# Nanobody mutations at the surface of a DUF7882 protein

The target was a DUF7882 domain-containing protein from Mycobacteriaceae.

Target sequence: MATLRCGEQDLPLTFTNEFLAHLQVAVHRRFAHAGGFFVTGTHPVSDGHEATVSYWLGPTTPLVFSYDIRNESGERIPPVTLDHEEIEAMLEAMDRPVGVHLTGEVWLTFRDRV

Starting nanobody, numbered sequentially rather than by an antibody scheme: QVQLQESGGGLVQAGGSLRLSCAVSGITVSNAVMYWYRQAPGKQRELVAIINIFGDIKYADSAKGRFTISRDNTKNTVYLQMDNLKPEDTAVYYCNAKRLLRHYWGQGTQVTVSS

Predicted complex (target, then binder):
Amino acid sequence: MATLRCGEQDLPLTFTNEFLAHLQVAVHRRFAHAGGFFVTGTHPVSDGHEATVSYWLGPTTPLVFSYDIRNESGERIPPVTLDHEEIEAMLEAMDRPVGVHLTGEVWLTFRDRV
Amino acid sequence: QVQLQESGGGLVQAGGSLRLSCAVSGITVSNAVMYWYRQAPGKQRELVAIINIFGDIKYADSAKGRFTISRDNTKNTVYLQMDNLKPEDTAVYYCNAKRLLRHYWGQGTQVTVSS
Repeated sequence: MATLRCGEQDLPLTFTNEFLAHLQVAVHRRFAHAGGFFVTGTHPVSDGHEATVSYWLGPTTPLVFSYDIRNESGERIPPVTLDHEEIEAMLEAMDRPVGVHLTGEVWLTFRDRV
Repeated sequence: QVQLQESGGGLVQAGGSLRLSCAVSGITVSNAVMYWYRQAPGKQRELVAIINIFGDIKYADSAKGRFTISRDNTKNTVYLQMDNLKPEDTAVYYCNAKRLLRHYWGQGTQVTVSS
């Protein structure tokens, strides 16, 4: 499962290689001329409620983008093809107060297995 | 080049059923978050159902227990099965896809539920 580490902690969100590859390019371009941004998601918490949480990513945040190179069958996953329009959409979202907001998507907030 | 085309709407009596279809081209439905929205005359557009790229599903309270979203990846089509229809379900129903951050909309299909 692809992951994004921020500092000492992996974000408790489920990422695809495609999403992370686009985000990595957008982060690179943004941090060349602008400051940090939020990633905002909704996730369940331990008592059965949901929480909306914003994670701050800035130029001084150690970031580690980890990609899946093989699927569950052991086959090599193809490289991501980048979509310029999706990268521009991420850059635009980074300028908003809530940043990259994952409204309407289901992101796993727990790691079921390591 | 991404196109979404809703179909399956029409006139139905209260208590009846309809199945809406959203045929998609230009993107793969299993790689997008798929939404159904509806908008009744004079009201704001409201979310009805979501299915994400992992197959997780959420419904609005008004749809729970009566509506079912599903996906057929071989036909690249998303469905909304609507059972036990009520006059307040009368609306234009819209399909929407979110691939990463970009959204694509269909033109909508009219559902009219008579009492």

All structures and changes in binding described here were predicted by a computational model, and none was measured.

## CDR2 and the helix-facing residues of CDR3

The first trial put valine in place of the nanobody's Asp56, a CDR2 residue with no lasting target contact. The variant ranked about level with the starting design, which remained the reference, the best design so far. Valine also made no consistent contact, which probably explains why losing the charge mattered so little.

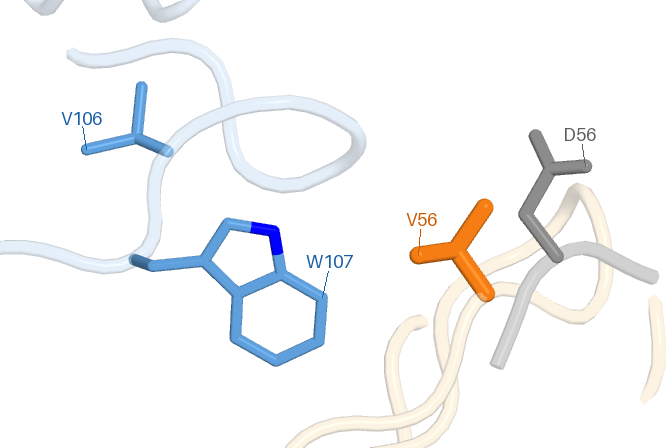
Valine in place of Asp56 beside target Val106 and Trp107, with the old side chain gray, the new one orange and target residues blue. Each close-up shows one of several predicted models, with close polar atoms joined by dashes; only those that persist from model to model count as bonds in the text.

The second trial introduced tyrosine in place of Arg99, tryptophan in place of Leu100 and lysine in place of Arg102, all in CDR3. Arg99 had formed a salt bridge with target Glu18, and Leu100 had rested against the target's helical residues Glu18, Phe19, His22 and Glu86. Arg102 had lain along target Glu85 and Glu86, forming a salt bridge with the former and a backbone hydrogen bond to the latter. Predicted affinity was far lower, and the complex could not be modelled reliably. Lost charge pairing and added bulk were both plausible causes.

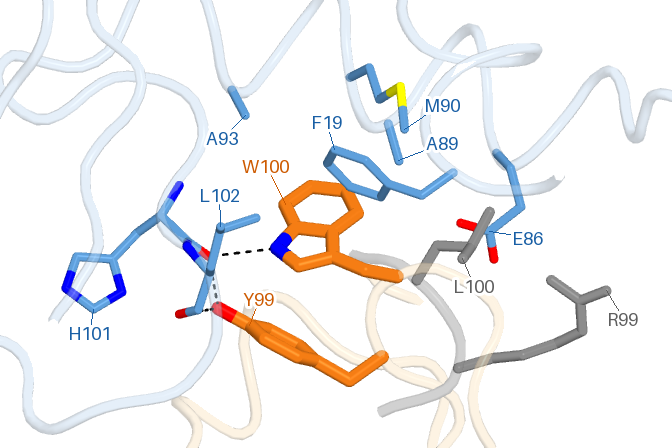
Tryptophan in place of Leu100 and tyrosine in place of Arg99, with target Phe19, Glu86, Ala89 and Met90.

In the third trial, isoleucine in place of Leu100 probed the same helical patch alone. Predicted affinity was essentially unchanged, and leucine was retained. Isoleucine kept the contacts with target Phe19, His22 and Glu86 but not Glu18, while the nanobody's Arg102 gained one with target Ala89. An aliphatic side chain of equal size apparently served as well despite its different branching.

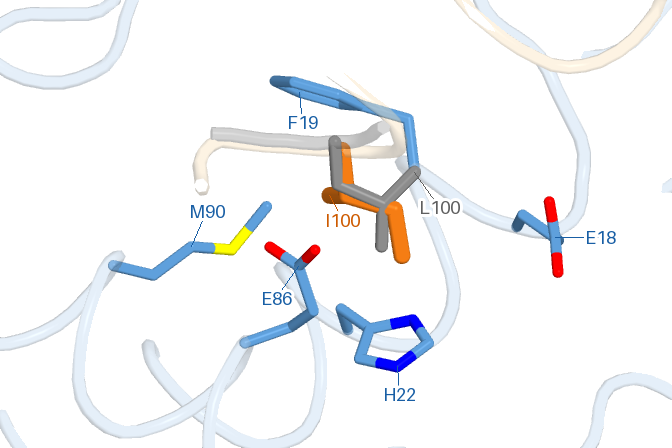
Isoleucine in place of Leu100, with target Glu18, Phe19, His22, Glu86 and Met90.

The fourth trial combined tyrosine in place of Val33 and histidine in place of Tyr35, both in CDR1, with alanine in place of Arg99. Val33 had leaned on target Glu105, Tyr35 had grazed Gly104 and Glu105, and Arg99 had paired with Glu18. By the model, this variant was much less likely to bind, and its placement was uncertain. Alanine could not supply the salt bridge, although the CDR1 mutations may also have contributed.

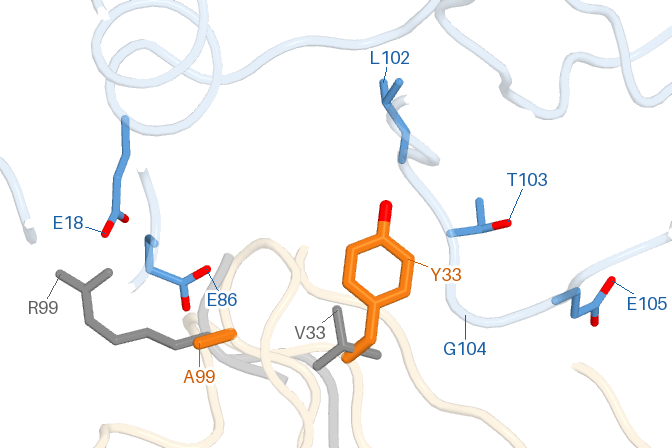
Tyrosine in place of Val33 and alanine in place of Arg99, with target Glu18, Glu86, Gly104 and Glu105.

## Position 50 and the tip of CDR3

Asparagine in place of Ile50, a CDR2 residue without a persistent target contact, made up the fifth trial. It ranked about the same as the reference and was not adopted. Asparagine only brushed target Glu105 and Trp107, seemingly too lightly for its polar group to matter.

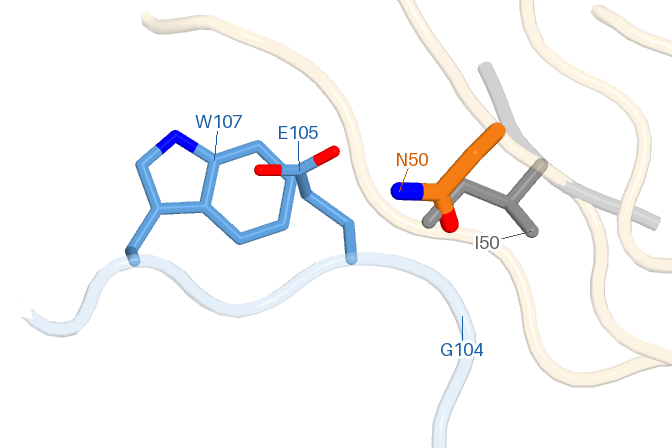
Asparagine in place of Ile50, with target Gly104, Glu105 and Trp107.

The sixth trial placed phenylalanine in place of Arg99, glycine in place of Leu100 and phenylalanine in place of Leu101. The first two residues had engaged the patch around target Glu18, while Leu101 had nestled against target Ala89, Met90 and Val100 and hydrogen-bonded through its backbone to Glu86. The variant ranked far worse and yielded no dependable binding geometry. Removing a charge, deleting one leucine side chain and enlarging the other probably disrupted the loop's fit, though their effects could not be separated.

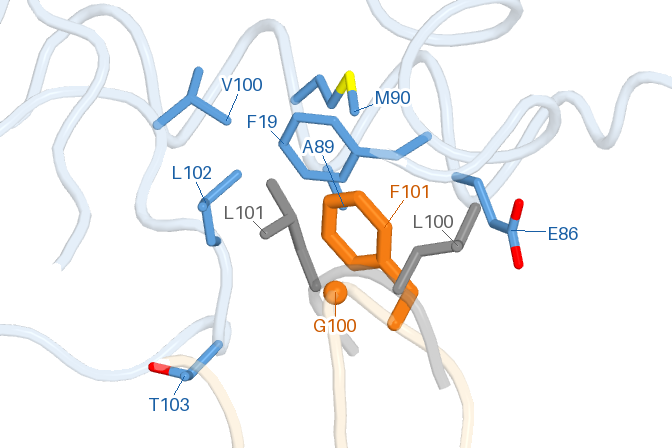
Phenylalanine in place of Leu101 and glycine in place of Leu100, with target Phe19, Glu86, Ala89, Met90 and Val100.

The seventh trial tested only arginine in place of Leu100, whose partners included target Phe19, His22, Glu18 and Glu86. Predicted affinity fell sharply, and the model settled on no convincing complex. Although the glutamates might seem to invite a positive charge, the site apparently needed compact hydrophobic packing that a long, charged side chain could not provide.

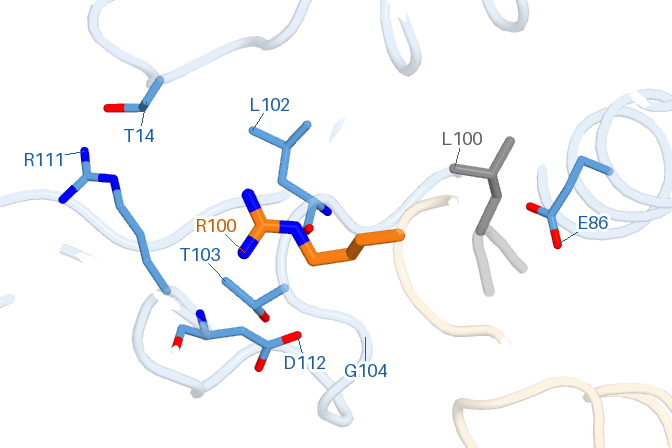
Arginine in place of Leu100, with target Thr14, Glu86, Leu102 and Arg111.

In the eighth trial, arginine in place of Leu100 was joined by asparagine in place of Ile50 and leucine in place of Asp56. Of the original residues, only Leu100 had held steady contact with the target, at the helical patch. The combination ranked worse than the reference, again without a trustworthy arrangement. Arginine was the likeliest cause, given its effect alone, and the contacts did not explain why the decline was smaller here.

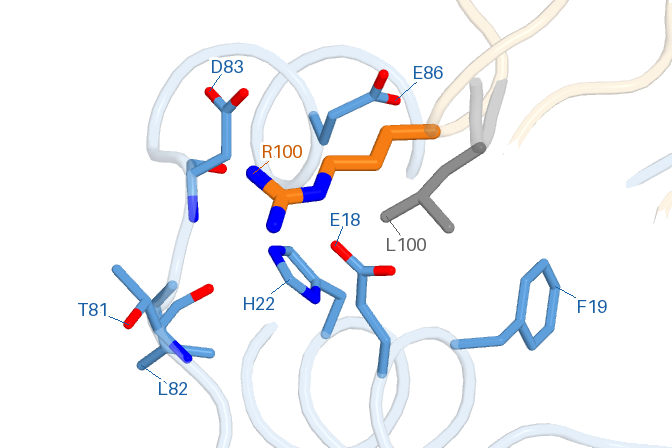
Arginine in place of Leu100, with the variant laid onto the earlier design's pose beside target Glu18, Phe19, His22 and Glu86.

The ninth trial isolated lysine in place of Arg102, the partner of target Glu85 and Glu86. The model judged this variant less likely to bind, so arginine stayed. Lysine preserved the packing, salt bridge and backbone hydrogen bond, leaving the loss unexplained by the contacts. Arginine's broader guanidinium group may simply have paired better with the carboxylate.

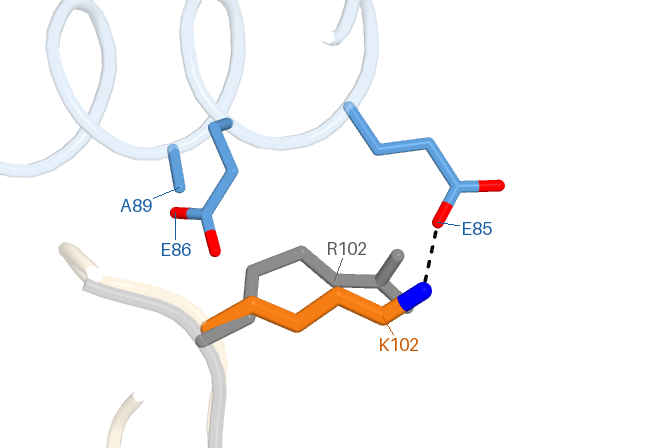
Lysine in place of Arg102, with target Glu85, Glu86 and Ala89.

## The interface rim and adjoining CDR3 residues

The tenth trial put isoleucine in place of Asp56, which had stood clear of the target. Predicted affinity stayed about the same, and the reference was kept. Isoleucine made only glancing contact with Glu50 on a target strand. Together with the valine result, this suggested that position 56 offered little hydrophobic surface to bury.

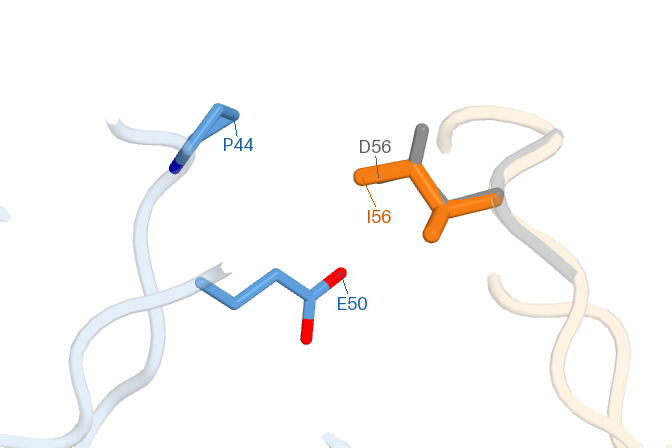
Isoleucine in place of Asp56, with the old binder laid onto the new pose beside target Pro44 and Glu50.

Threonine in place of Tyr35 followed in the eleventh trial, replacing the ring that had skimmed target Gly104 and Glu105. By the model, the variant was about as likely to bind as the reference, which it did not displace. The nanobody shifted, and threonine made no regular contact, implying that the ring had contributed little.

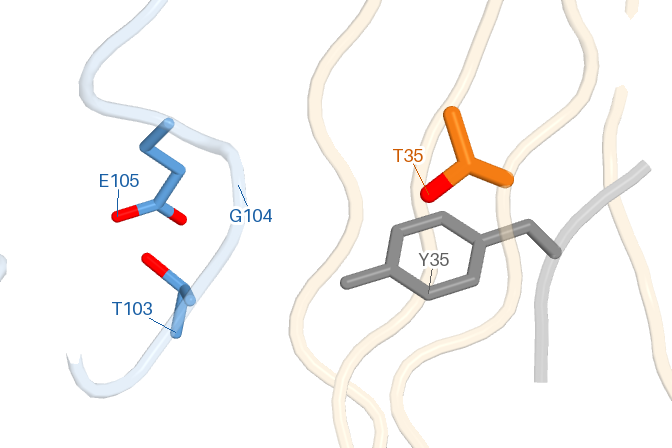
Threonine in place of Tyr35, with target Thr103, Gly104 and Glu105.

The twelfth trial set phenylalanine in place of Leu100, against the patch containing target Phe19 and His22. It ranked far worse, and no credible docking emerged. Hydrophobicity alone therefore seemed insufficient: the rigid ring probably fitted poorly into a space that accepted leucine or isoleucine.

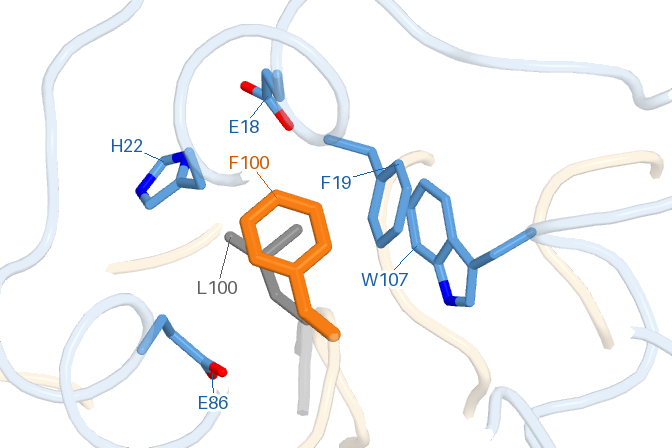
Phenylalanine in place of Leu100, with target Glu18, Phe19, His22, Glu86 and Trp107.

The thirteenth trial spanned all three CDRs, with aspartate in place of Tyr35, proline in place of Ile53 and proline in place of Lys98. The original contacts were all faint: Tyr35 with target Gly104 and Glu105, Ile53 with Thr16, and Lys98 with His101, Thr103 and Glu105. Predicted affinity was much lower, with no well-defined complex. The prolines may have distorted their loops, or the aspartate may have repelled target Glu105.

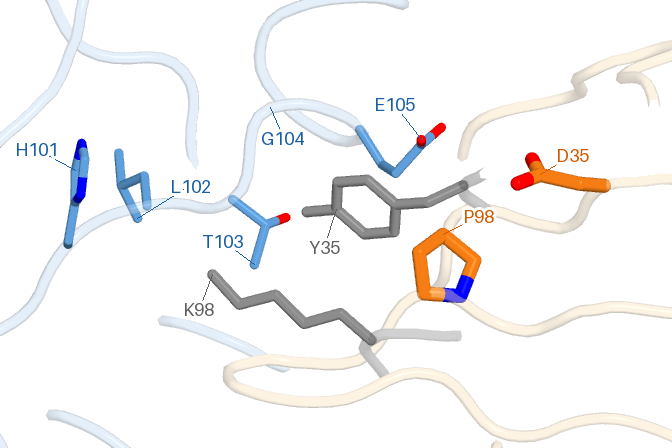
Proline in place of Lys98 and aspartate in place of Tyr35, with target His101, Leu102, Thr103, Gly104 and Glu105.

The fourteenth trial brought phenylalanine in place of Asn52, glutamate in place of Arg99 and tyrosine in place of Leu100. Asn52, in CDR2, had lacked a stable partner, whereas the other two had engaged target Glu18 and its surroundings. The model found the variant far less likely to bind and could not position it with confidence. Charge reversal beside Glu18 and another ring at position 100 were both reasonable explanations.

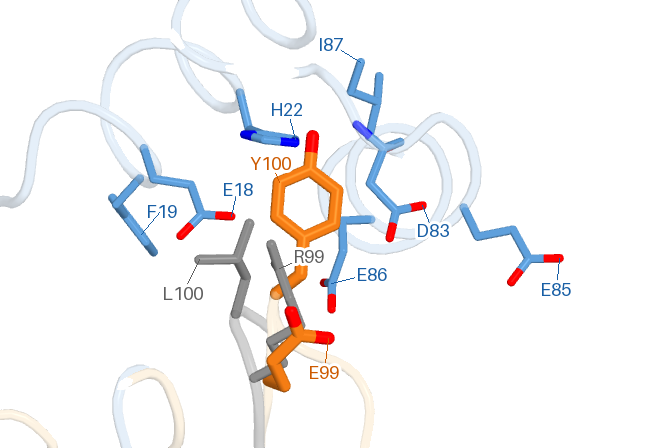
Tyrosine in place of Leu100 and glutamate in place of Arg99, with the variant laid onto the earlier design's pose beside target Glu18, Phe19, His22 and Glu86.

## The target segment from His101 to Glu105

The fifteenth trial put histidine in place of Val33, the CDR1 residue resting on target Glu105. Predicted affinity was higher, and the variant became the reference. In a shifted pose, His33 hydrogen-bonded to the backbone of target Leu102 and lay against Thr103. The nanobody's Lys98 also gained a hydrogen bond to that backbone, and its Phe54 reached target Thr16. The imidazole probably helped by satisfying an exposed backbone group on the target loop, which valine's side chain could not do.

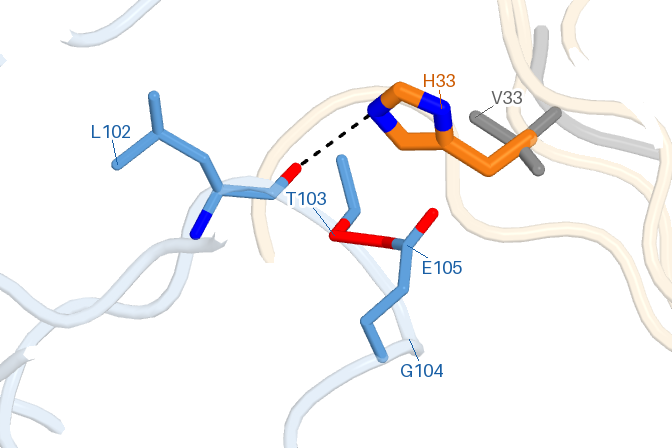
Histidine in place of Val33, with target Leu102, Thr103, Gly104 and Glu105.

The sixteenth trial added glycine in place of Tyr35, methionine in place of Leu101 and phenylalanine in place of His103, the last also in CDR3. In the new reference, Tyr35 had lain against target Gly104 and hydrogen-bonded to its backbone. Leu101 had touched target Phe19, Ala89, Met90 and Val100 while bonding to Glu86, and His103 had just reached target His101. The variant ranked better, and all three mutations were carried forward.

Met101 retained the backbone hydrogen bond and the contacts with target Ala89 and Met90, exchanging Phe19 and Val100 for His101, on which the nanobody's Phe103 now also rested. Gly35 made no steady contact, and Arg99 lost the salt bridges to target Asp83 and Glu86 that it had formed in the preceding reference. Closer packing around target His101 may have outweighed these losses, but no mutation could be credited individually.

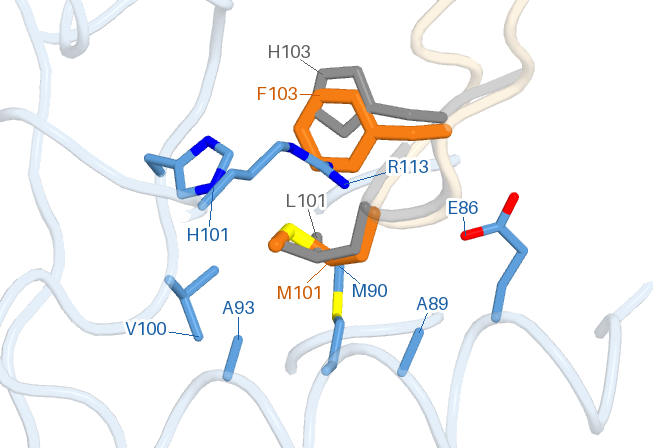
Methionine in place of Leu101 and phenylalanine in place of His103, with target Glu86, Ala89, Met90, Val100 and His101.

## The interface as a whole

The best design carried His33, Gly35, Met101 and Phe103. It ranked far better than the starting nanobody, although its predicted interface was only moderately certain.

Final sequence: QVQLQESGGGLVQAGGSLRLSCAVSGITVSNAHMGWYRQAPGKQRELVAIINIFGDIKYADSAKGRFTISRDNTKNTVYLQMDNLKPEDTAVYYCNAKRLMRFYWGQGTQVTVSS

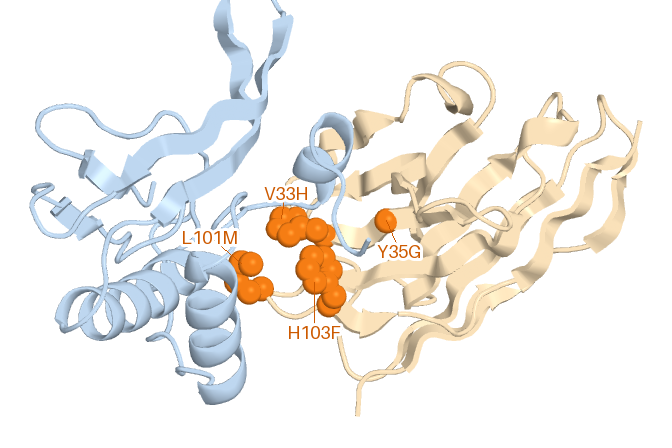
The final complex, with the target pale blue, the nanobody pale orange and side chains that differ from the start as orange spheres.

The predictions favored a CDR3 with positive charges flanking a nonpolar center. Arg99 paired with target Glu18, though it was never varied alone, and arginine was preferred to lysine at position 102, opposite target Glu85. Between them, position 100 called for leucine or isoleucine against target Phe19 and His22, while position 101 accommodated leucine or methionine against Ala89 and Met90.

At the target's His101 to Thr103 loop, the model favored backbone hydrogen bonds from His33 and Lys98, with Phe103 covering target His101 in the best design. Further support came from the nanobody's Phe54 on target Thr14 and Thr16, Ile50 along Thr103 to Glu105, and Lys58 paired with Glu50. Framework residues Tyr37, Leu47 and Gln44 met target Trp107, Leu108 and Arg111, respectively. Position 35 did not appear to need a large side chain, and hydrophobic mutations at position 56 brought no predicted gain.

The predictions argued most directly against arginine or phenylalanine at position 100. They also counselled caution over removing the charge at position 99 or placing prolines at positions 53 and 98, although that evidence came only from combined mutations.